# Designing a nanobody against a PSMD12/CSN4-like domain

Our target is a PSMD12/CSN4-like N-terminal domain-containing protein from Rotaria magnacalcarata.

Target sequence, possibly one domain of the protein: MENNCSILIDQTLKECDELLRDGKIHEILHRLYTIEDETRIVRDVIANGKIILSIVQYCYKAQQWNLLAKHVIRYSQMSNQSQQIEMKIVQYLKSCIEEINDVKIKIKLIEILQKTSSPSNLKVESTNICFKKK

Starting nanobody, numbered sequentially like the target: QVQLQESGGGLVQAGGSLRLSCAASGTISSYYDDGWYRQAPGKQREWVAGIDTDDPPYYADFVKGRFTISRDNAKNTVFLQMNSLKPEDTAVYYCNRYDLGPEGKGVPWGKGTQVTVSS

Predicted complex (target, then binder):
């Protein structure tokens, strides 16, 4: 049963990679939403975390900054959210900030990170913002 | 808990029109994304159209301007206006809601509404 769920998730993510090449972020999200709900309800923390991280990654890769912000903020505020998954999202966004050359987008990603409530994220985000204002 | 009920399906000739409704009841988050989906016999359920709180509507490519999704927030109802219907649009149509709020819960699939387009 859990092996079949993992196989379905992997197949869905492969299809989403194809959809991303066609710029179809909203179709990607609607496919992943039902899986996120189902894995959260049955408390499959590993599968749910994989889907949540995938949603964040697809939003970033599609350059959908408002969608990215909505999802990151939601997942950081969920009462049942795993600390491990939240840290993976933060680590991913920090790596994206290092790769981005557009200052407006970089600032937006930093602002998204500041809205998360993780103590370790707070210190790094504050340092980046202070450096940026210099 | 949110409950969704689809209606408005029926039998229509090719080229005709139908308007589907999705009435939602229960507590509403400030952030949600509603979608229409369809499932033809022997096929997987596929996404048709979506509308969220902040963004303009979005559609699957096969829609090609024939369908329009809309929302009446006062009635907590989502609509799908389907024009220029083709026999390949024959399916059971479902709506579903993804709650982007931190306390959002899963929304079960409804029974759907049958759309049949005759040639």
């Amino acid at each position: 049963m859990e092996n079949n769920c993992s196989i379905l998730i992997d197949q869905t993510l492969k299809e989403c990679d194809e959809l991303l090449r066609d710029g179809k972020i909203h179709e990607i999200l609607h496919r992943l939403y039902t899986i996120e709900d189902e894995t959260r309800i049955v408390r499959d923390v590993i599968a749910n975390g994989k889907i949540i991280l995938s949603i964040v990654q697809y939003c970033y890769k599609a350059q959908q900054w408002n969608l990215l912000a909505k999802h990151v903020i939601r997942y950081s505020q969920m009462s049942n959210q795993s600390q491990q998954i939240e840290m993976k999202i933060v680590q991913y966004l920090k790596s994206c900030i290092e790769e981005i050359n557009d200052v407006k987008i970089k600032i937006k990603l930093i602002e998204i990170l500041q809205k998360t409530s993780s103590p370790s994220n707070l210190k790094v985000e504050s340092t980046n913002i202070c450096f940026k204002k210099k | 808990q949110v409950q969704l009920q689809e209606s408005g399906g029926g039998l229509v000739q090719a080229g005709g029109s139908l308007r589907l409704s999705c009435a939602a009841s229960g507590t509403i988050s400030s952030y949600y994304d509603d979608g229409w989906y369809r499932q033809a016999p022997g096929k997987q359920r596929e996404w048709v159209a979506g509308i969220d709180t902040d963004d303009p509507p979005y559609y699957a490519d096969f829609v090609k301007g024939r369908f329009t999704i809309s929302r009446d927030n006062a009635k907590n109802t989502v609509f799908l206006q389907m024009n220029s219907l083709k026999p390949e649009d024959t399916a059971v149509y479902y709506c579903n809601r993804y709650d982007l709020g931190p306390e959002g819960k899963g929304v079960p699939w409804g029974k759907g509404t049958q759309v049949t387009v005759s040639s």

Nothing here has been tested at the bench, so every structure and every effect on binding is a model's prediction.

## Round 1: L100H

We begin with L100H in the binder's CDR3, and predicted affinity increases. The leucine rests against target H71, whereas the histidine lies against target Y33 and K70. A flat, polar ring may suit these aromatic and charged neighbors better. Elsewhere, binder D52 gains a hydrogen bond to target H30, while binder D54 loses its salt bridge to target K70. This variant becomes the incumbent, our best design so far.

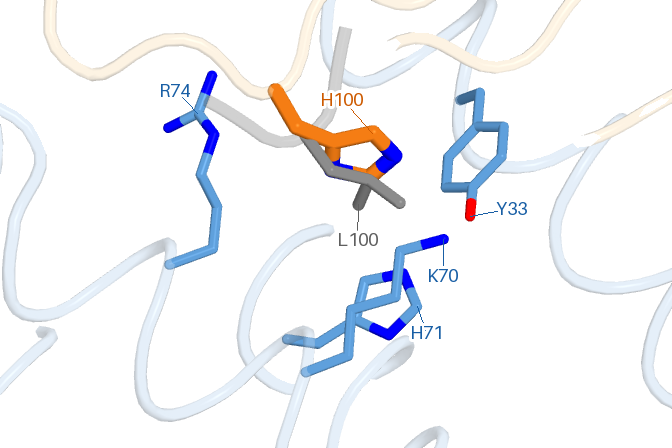
L100H near target Y33, K70, H71 and R74, with the old side chain in gray, the new one in orange and target residues in blue. Dashes in these pictures mark polar contacts in a single prediction; the text follows the consensus of the predictions, so the two can differ.

## Round 2: D52Y and N96L

Next come D52Y in CDR2 and N96L in CDR3, and predicted affinity decreases sharply. The tyrosine keeps the aspartate's hydrogen bond to target H30, adds bonds to target H26 and leans on both histidines. Position 96 stays at the margin, near target D37. The richer contacts don't explain the loss, though a bulky ring or the missing negative charge might. We keep the incumbent.

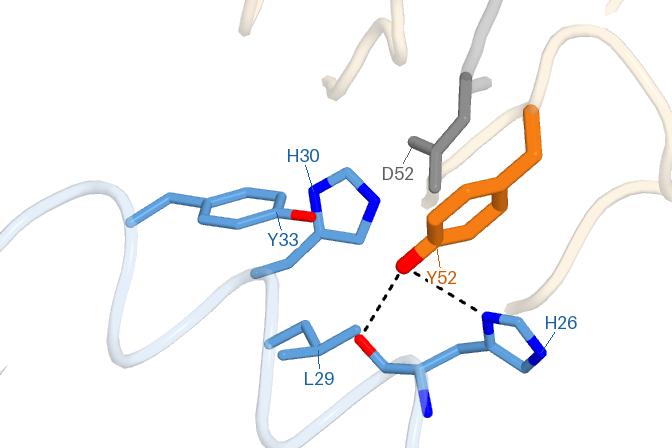
D52Y with target H26, L29, H30 and Y33.

## Round 3: D55T, P102I and P108I

Combining D55T in CDR2 with P102I and P108I in CDR3 is expected to reduce affinity greatly. In the incumbent, binder P102 makes a main-chain hydrogen bond with target S79, while binder D55 and P108 only graze target H26 and I41, respectively. The variant cannot be placed reliably on the target. Proline restricts the backbone, so these replacements may loosen CDR3, but we cannot single out one mutation. None is kept.

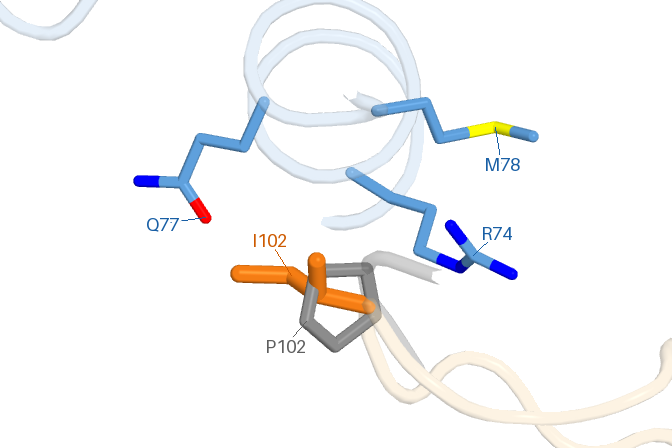
P102I with target R74, Q77 and M78.

## Round 4: Y58D, G104N and V107L

With Y58D in CDR2, plus G104N and V107L in CDR3, predicted affinity decreases. Binder position 58 still touches target H26 but loses its hydrogen bond there. The asparagine at 104 keeps glycine's backbone bond to target R40 and adds contacts with R40 and R74. The leucine at 107 loses valine's light touch on target D37 and I41, and binder W109 loses its hydrogen bond to target E38. The losses apparently outweigh the gains, and the incumbent stays.

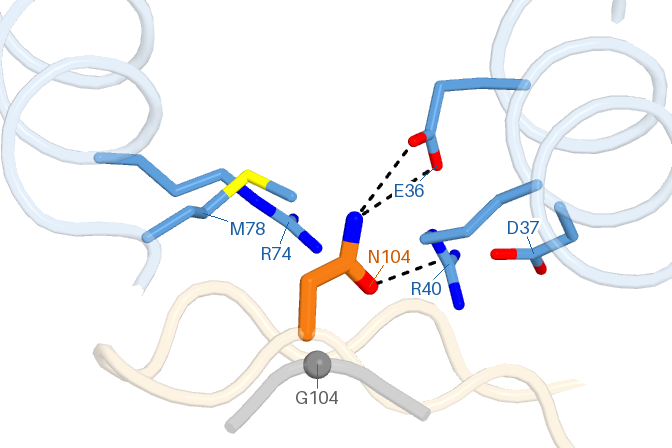
G104N among target E36, D37, R40, R74 and M78.

## Round 5: G50L

Now take G50L alone, in CDR2: predicted affinity decreases steeply. The glycine only brushes target H30, and with leucine the model finds no dependable binding arrangement. Light contact need not mean spare room. Glycine's lack of a side chain may be what lets the histidine approach this face of the binder. We retain G50.

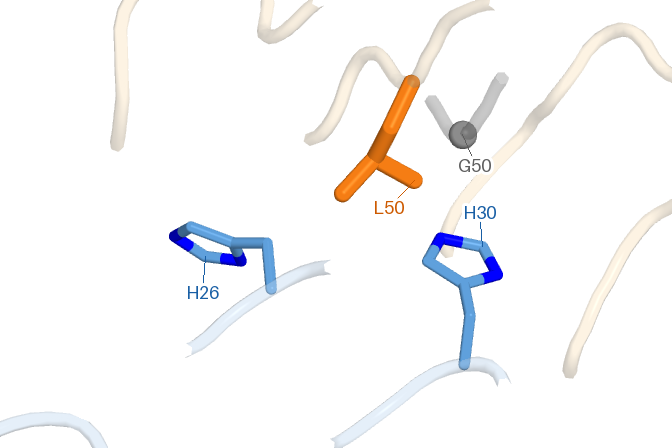
G50L beside target H26 and H30.

## Round 6: Y58Q

Another single CDR2 mutation, Y58Q, is expected to reduce affinity by a wide margin. The tyrosine both lies against target H26 and hydrogen-bonds to it; with glutamine, the complex is too uncertain to read. Glutamine can form hydrogen bonds but has no aromatic face, so I infer that the ring matters. The incumbent stands.

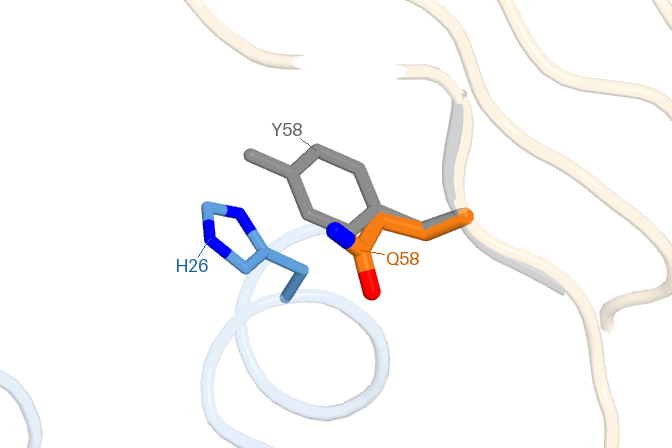
Y58Q near target H26, with the variant laid onto the earlier design's pose.

## Round 7: G104E and V107L

Pair G104E with V107L in CDR3, and we see a large decrease in predicted affinity. Binder G104 bonds through its backbone to target R40, and binder V107 skims target D37 and I41, but the variant has no trustworthy placement. Glutamate might seem a natural partner for arginine, yet target E36 is nearby too, and the loop may need glycine's flexibility. Since V107L also appears in round 4, it could contribute to both losses. We keep neither mutation.

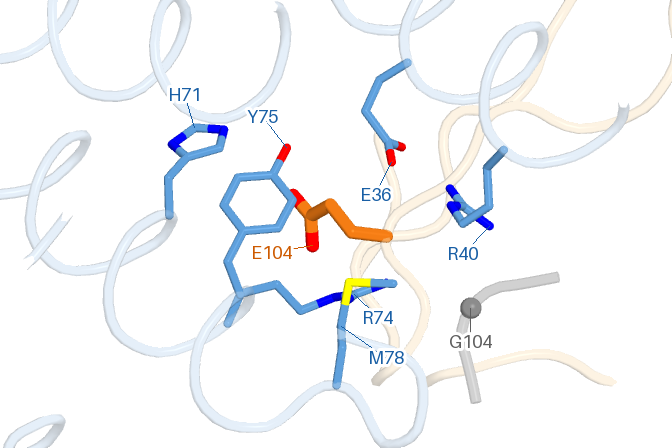
G104E, laid onto the earlier design's pose, among target E36, R40, H71, R74, Y75 and M78.

## Round 8: Y31N, P57G and Y58F

Here Y31N in CDR1 joins P57G and Y58F in CDR2, and predicted affinity increases. Binder position 31 largely withdraws from target K70, and position 57 has no lasting target contact before or after. The phenylalanine at 58 gives up the hydrogen bond to target H26 but stays against it, which fits the idea that the ring matters more than the hydroxyl. No new contact explains the gain, and we cannot divide the credit. All three mutations enter the incumbent.

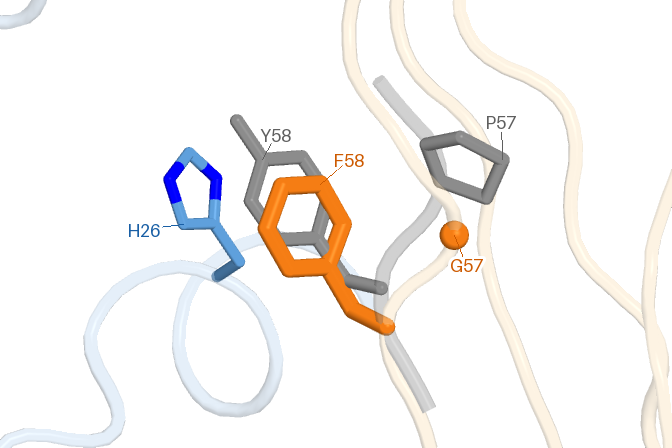
Y58F and P57G, shown with target H26.

## Round 9: D52L and D99N

Together, D52L in CDR2 and D99N in CDR3 are expected to reduce affinity substantially. Binder D52 now hydrogen-bonds to both target H26 and H30; leucine cannot, and merely rests on H26. The asparagine at 99 preserves the backbone bond to target R74, but binder P102 and V107 lose their holds on target Q77 and D37, respectively. Losing the polar partner for the histidines is a plausible cause, although both mutations remove a negative charge. The aspartates stay.

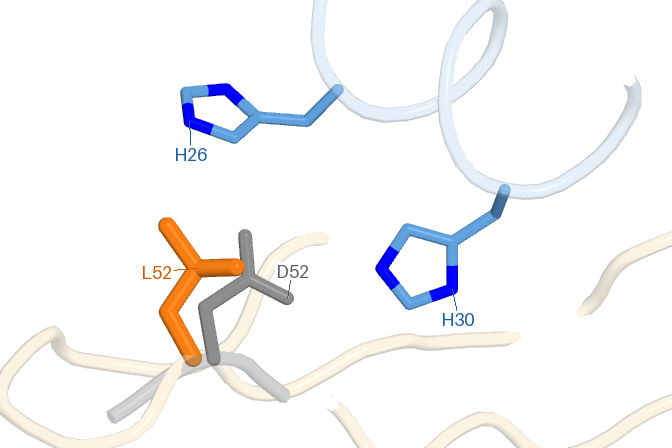
D52L next to target H26 and H30.

## Round 10: G50A, D52I and Y59D

For the CDR2 combination G50A, D52I and Y59D, predicted affinity decreases dramatically. The model cannot settle on a complex. Isoleucine cannot supply D52's hydrogen bonds to the target histidines, alanine adds bulk near target H30, and the aspartate at 59 brings a like charge toward target E27, which the tyrosine only grazes. Any of these could contribute, and the incumbent is unchanged.

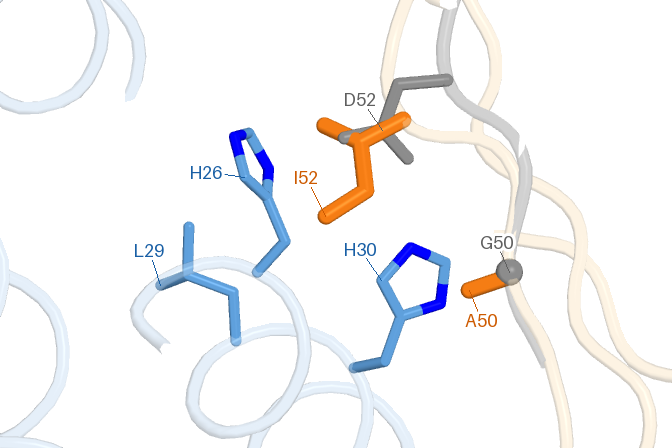
D52I and G50A near target H26, L29 and H30, with the variant laid onto the earlier design's pose.

## Round 11: Y59L and R97Y

Y59L in CDR2, together with R97Y in CDR3, is expected to reduce affinity. Binder position 59 loses its faint contact with target E27, while position 97 remains only just in reach of target D37. Binder H100 even gains a backbone hydrogen bond to target R74. These contacts explain little, though removing a positive charge near D37 may cost something. We set both mutations aside.

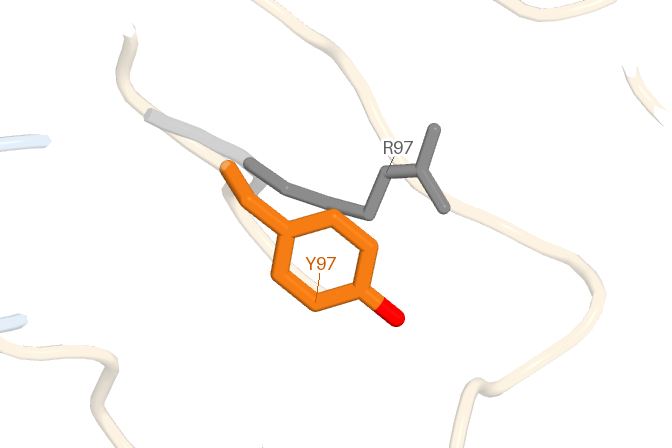
R97Y, with no target residue close enough to be drawn.

## Round 12: G101D and G106P

Two CDR3 glycines change, G101D and G106P, and predicted affinity increases. Position 101 stays in only light contact with target R74. At 106, however, a glancing approach becomes close packing against target D37, R40 and I41. Proline offers a compact nonpolar ring and may also stiffen the loop. Binder H100 gains the backbone bond to target R74 here too. The proline is the more visible explanation, but it is never tested alone. We carry both mutations forward.

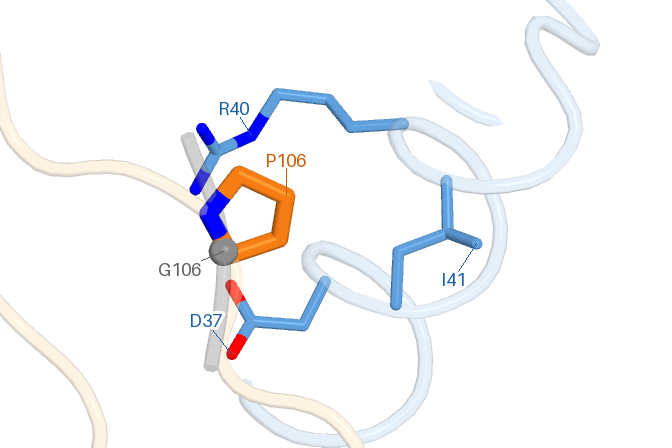
G106P with target D37, R40 and I41.

## Round 13: R97V and P102Y

Staying in CDR3, we try R97V with P102Y, and predicted affinity decreases heavily. The valine loses arginine's marginal contact with target D37. Binder P102 nestles against target R74, Q77 and M78, whereas tyrosine only skims R74. The backbone bonds from binder D99 to target R74 and from binder V107 to target D37 vanish as well, suggesting a shift of the whole loop. The incumbent remains.

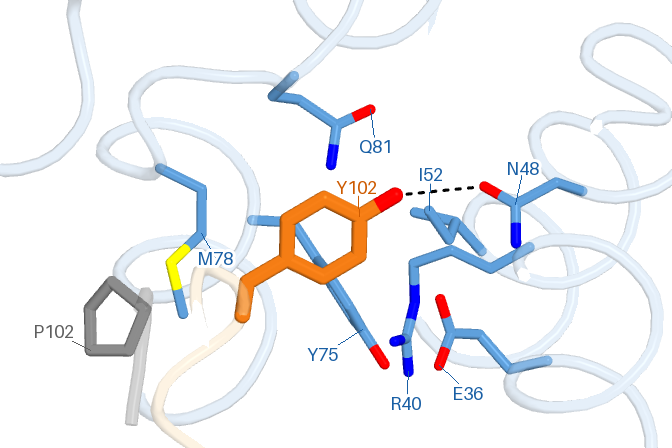
P102Y with target E36, R40, N48, I52, Y75, M78 and Q81.

## Round 14: G35V, P102A and P106K

G35V in CDR1, with P102A and P106K in CDR3, is expected to reduce affinity severely. The valine meets target H30 more fully than glycine does. But alanine at 102 retains only a trace of contact with target R74, and lysine at 106 holds only target I41, forming no salt bridge with target D37. Binder Y98 also loses its hydrogen bond to target E36. Again, the prolines may be shaping the loop, and we keep the incumbent.

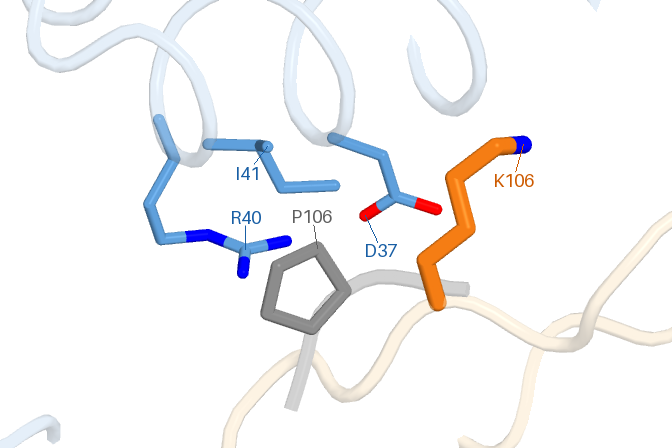
P106K beside target D37, R40 and I41.

## Round 15: G35N, N96A and Y98W

When G35N in CDR1 accompanies N96A and Y98W in CDR3, the decrease in predicted affinity is large. The asparagine at 35 gains a hydrogen bond to target H30, and position 96 loses a slight contact with target T34. Binder Y98 sits among target Y33, E36, D37 and R74, hydrogen-bonding to E36, R74 and Y75. Tryptophan lies against target Y33, T34 and D37 but makes none of those bonds. Its greater size and missing hydroxyl are the likeliest, though not isolated, causes. Nothing is carried forward.

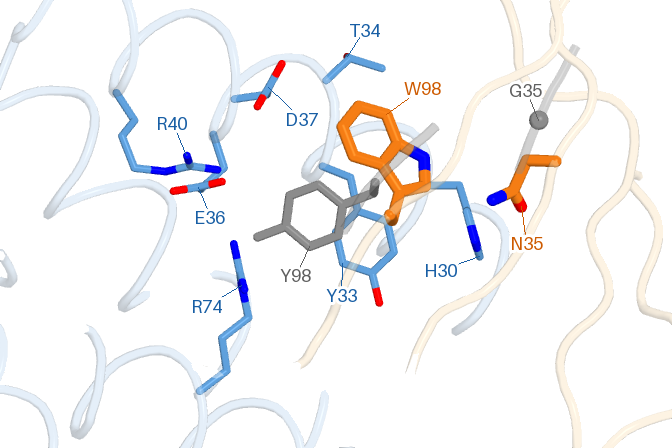
Y98W and G35N with target H30, Y33, T34, E36, D37, R40 and R74.

## Round 16: I51L and K105R

With I51L in CDR2 and K105R in CDR3, predicted affinity is essentially unchanged. Before and after, binder position 51 just brushes target H30, and position 105 does the same with target R40. Both mutations preserve the chemistry of a peripheral side chain, which probably explains the tolerance. The incumbent holds its place.

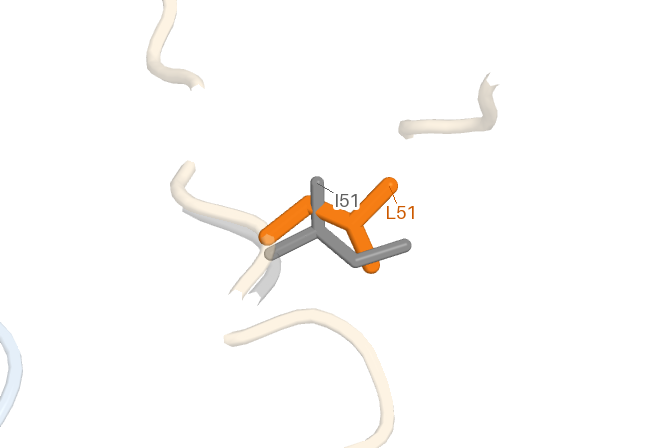
I51L, with no target residue near enough to be drawn.

## Round 17: I51T, F58Y and D101R

I51T and F58Y in CDR2, combined with D101R in CDR3, are expected to leave affinity about the same. Each adds a hydrogen bond: the threonine's backbone to target H30, the tyrosine to target H26, and the arginine's backbone to target R74. Meanwhile, binder Y98 stops packing against R74. Extra bonds thus bring no net predicted benefit, and the charge at 101 seems not to be critical. We stay with the incumbent.

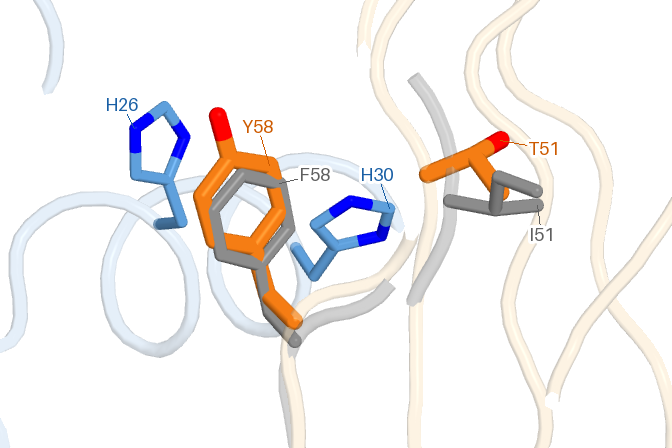
F58Y and I51T near target H26 and H30.

## The overall best design

The best design comes from round 12 and carries Y31N, P57G, Y58F, L100H, G101D and G106P. Its predicted affinity is far higher than the starting nanobody's, and its interface is modelled with confidence.

Final sequence: QVQLQESGGGLVQAGGSLRLSCAASGTISSNYDDGWYRQAPGKQREWVAGIDTDDPGFYADFVKGRFTISRDNAKNTVFLQMNSLKPEDTAVYYCNRYDHDPEGKPVPWGKGTQVTVSS

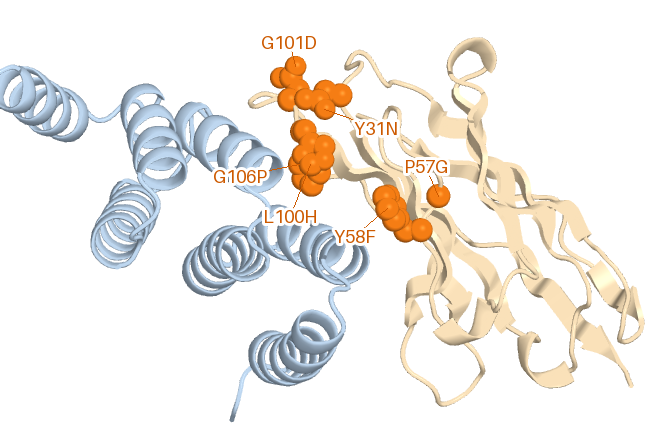
The whole final complex, with the target in pale blue, the binder in pale orange and the side chains that differ from the start as orange spheres.

## What this target wants

Around target H26 and H30, the predictions favor a small, polar aspartate at binder 52, an aromatic ring at 58, and glycine at 50. Binder framework residues complete this surface, although none is varied here. W47 lies against target E27, H30 and R31, and D61 forms a salt bridge with target K24. Binder Y37 and W109 both meet target T34.

In CDR3, the predictions favor tyrosine at 98, bonding to target E36, R74 and Y75, and histidine at 100, against target Y33 and K70. They also favor compact prolines at 102, beside target R74, Q77 and M78, and at 106, beside target D37, R40 and I41. Backbone bonds from binder D99, H100, G104 and V107 reach target R74, R40 and D37, so loop shape probably matters as much as side-chain chemistry.

The predictions argue against bulk at binder 50, hydrophobic replacements at 52, and losing the ring at 58. They also discourage replacing G35, Y98, P102, G104 or V107, though that evidence comes only from combined mutations. Positions 51, 101 and 105 look more forgiving. Above all, they favor keeping the existing fit, since added contacts alone often fail to raise predicted affinity.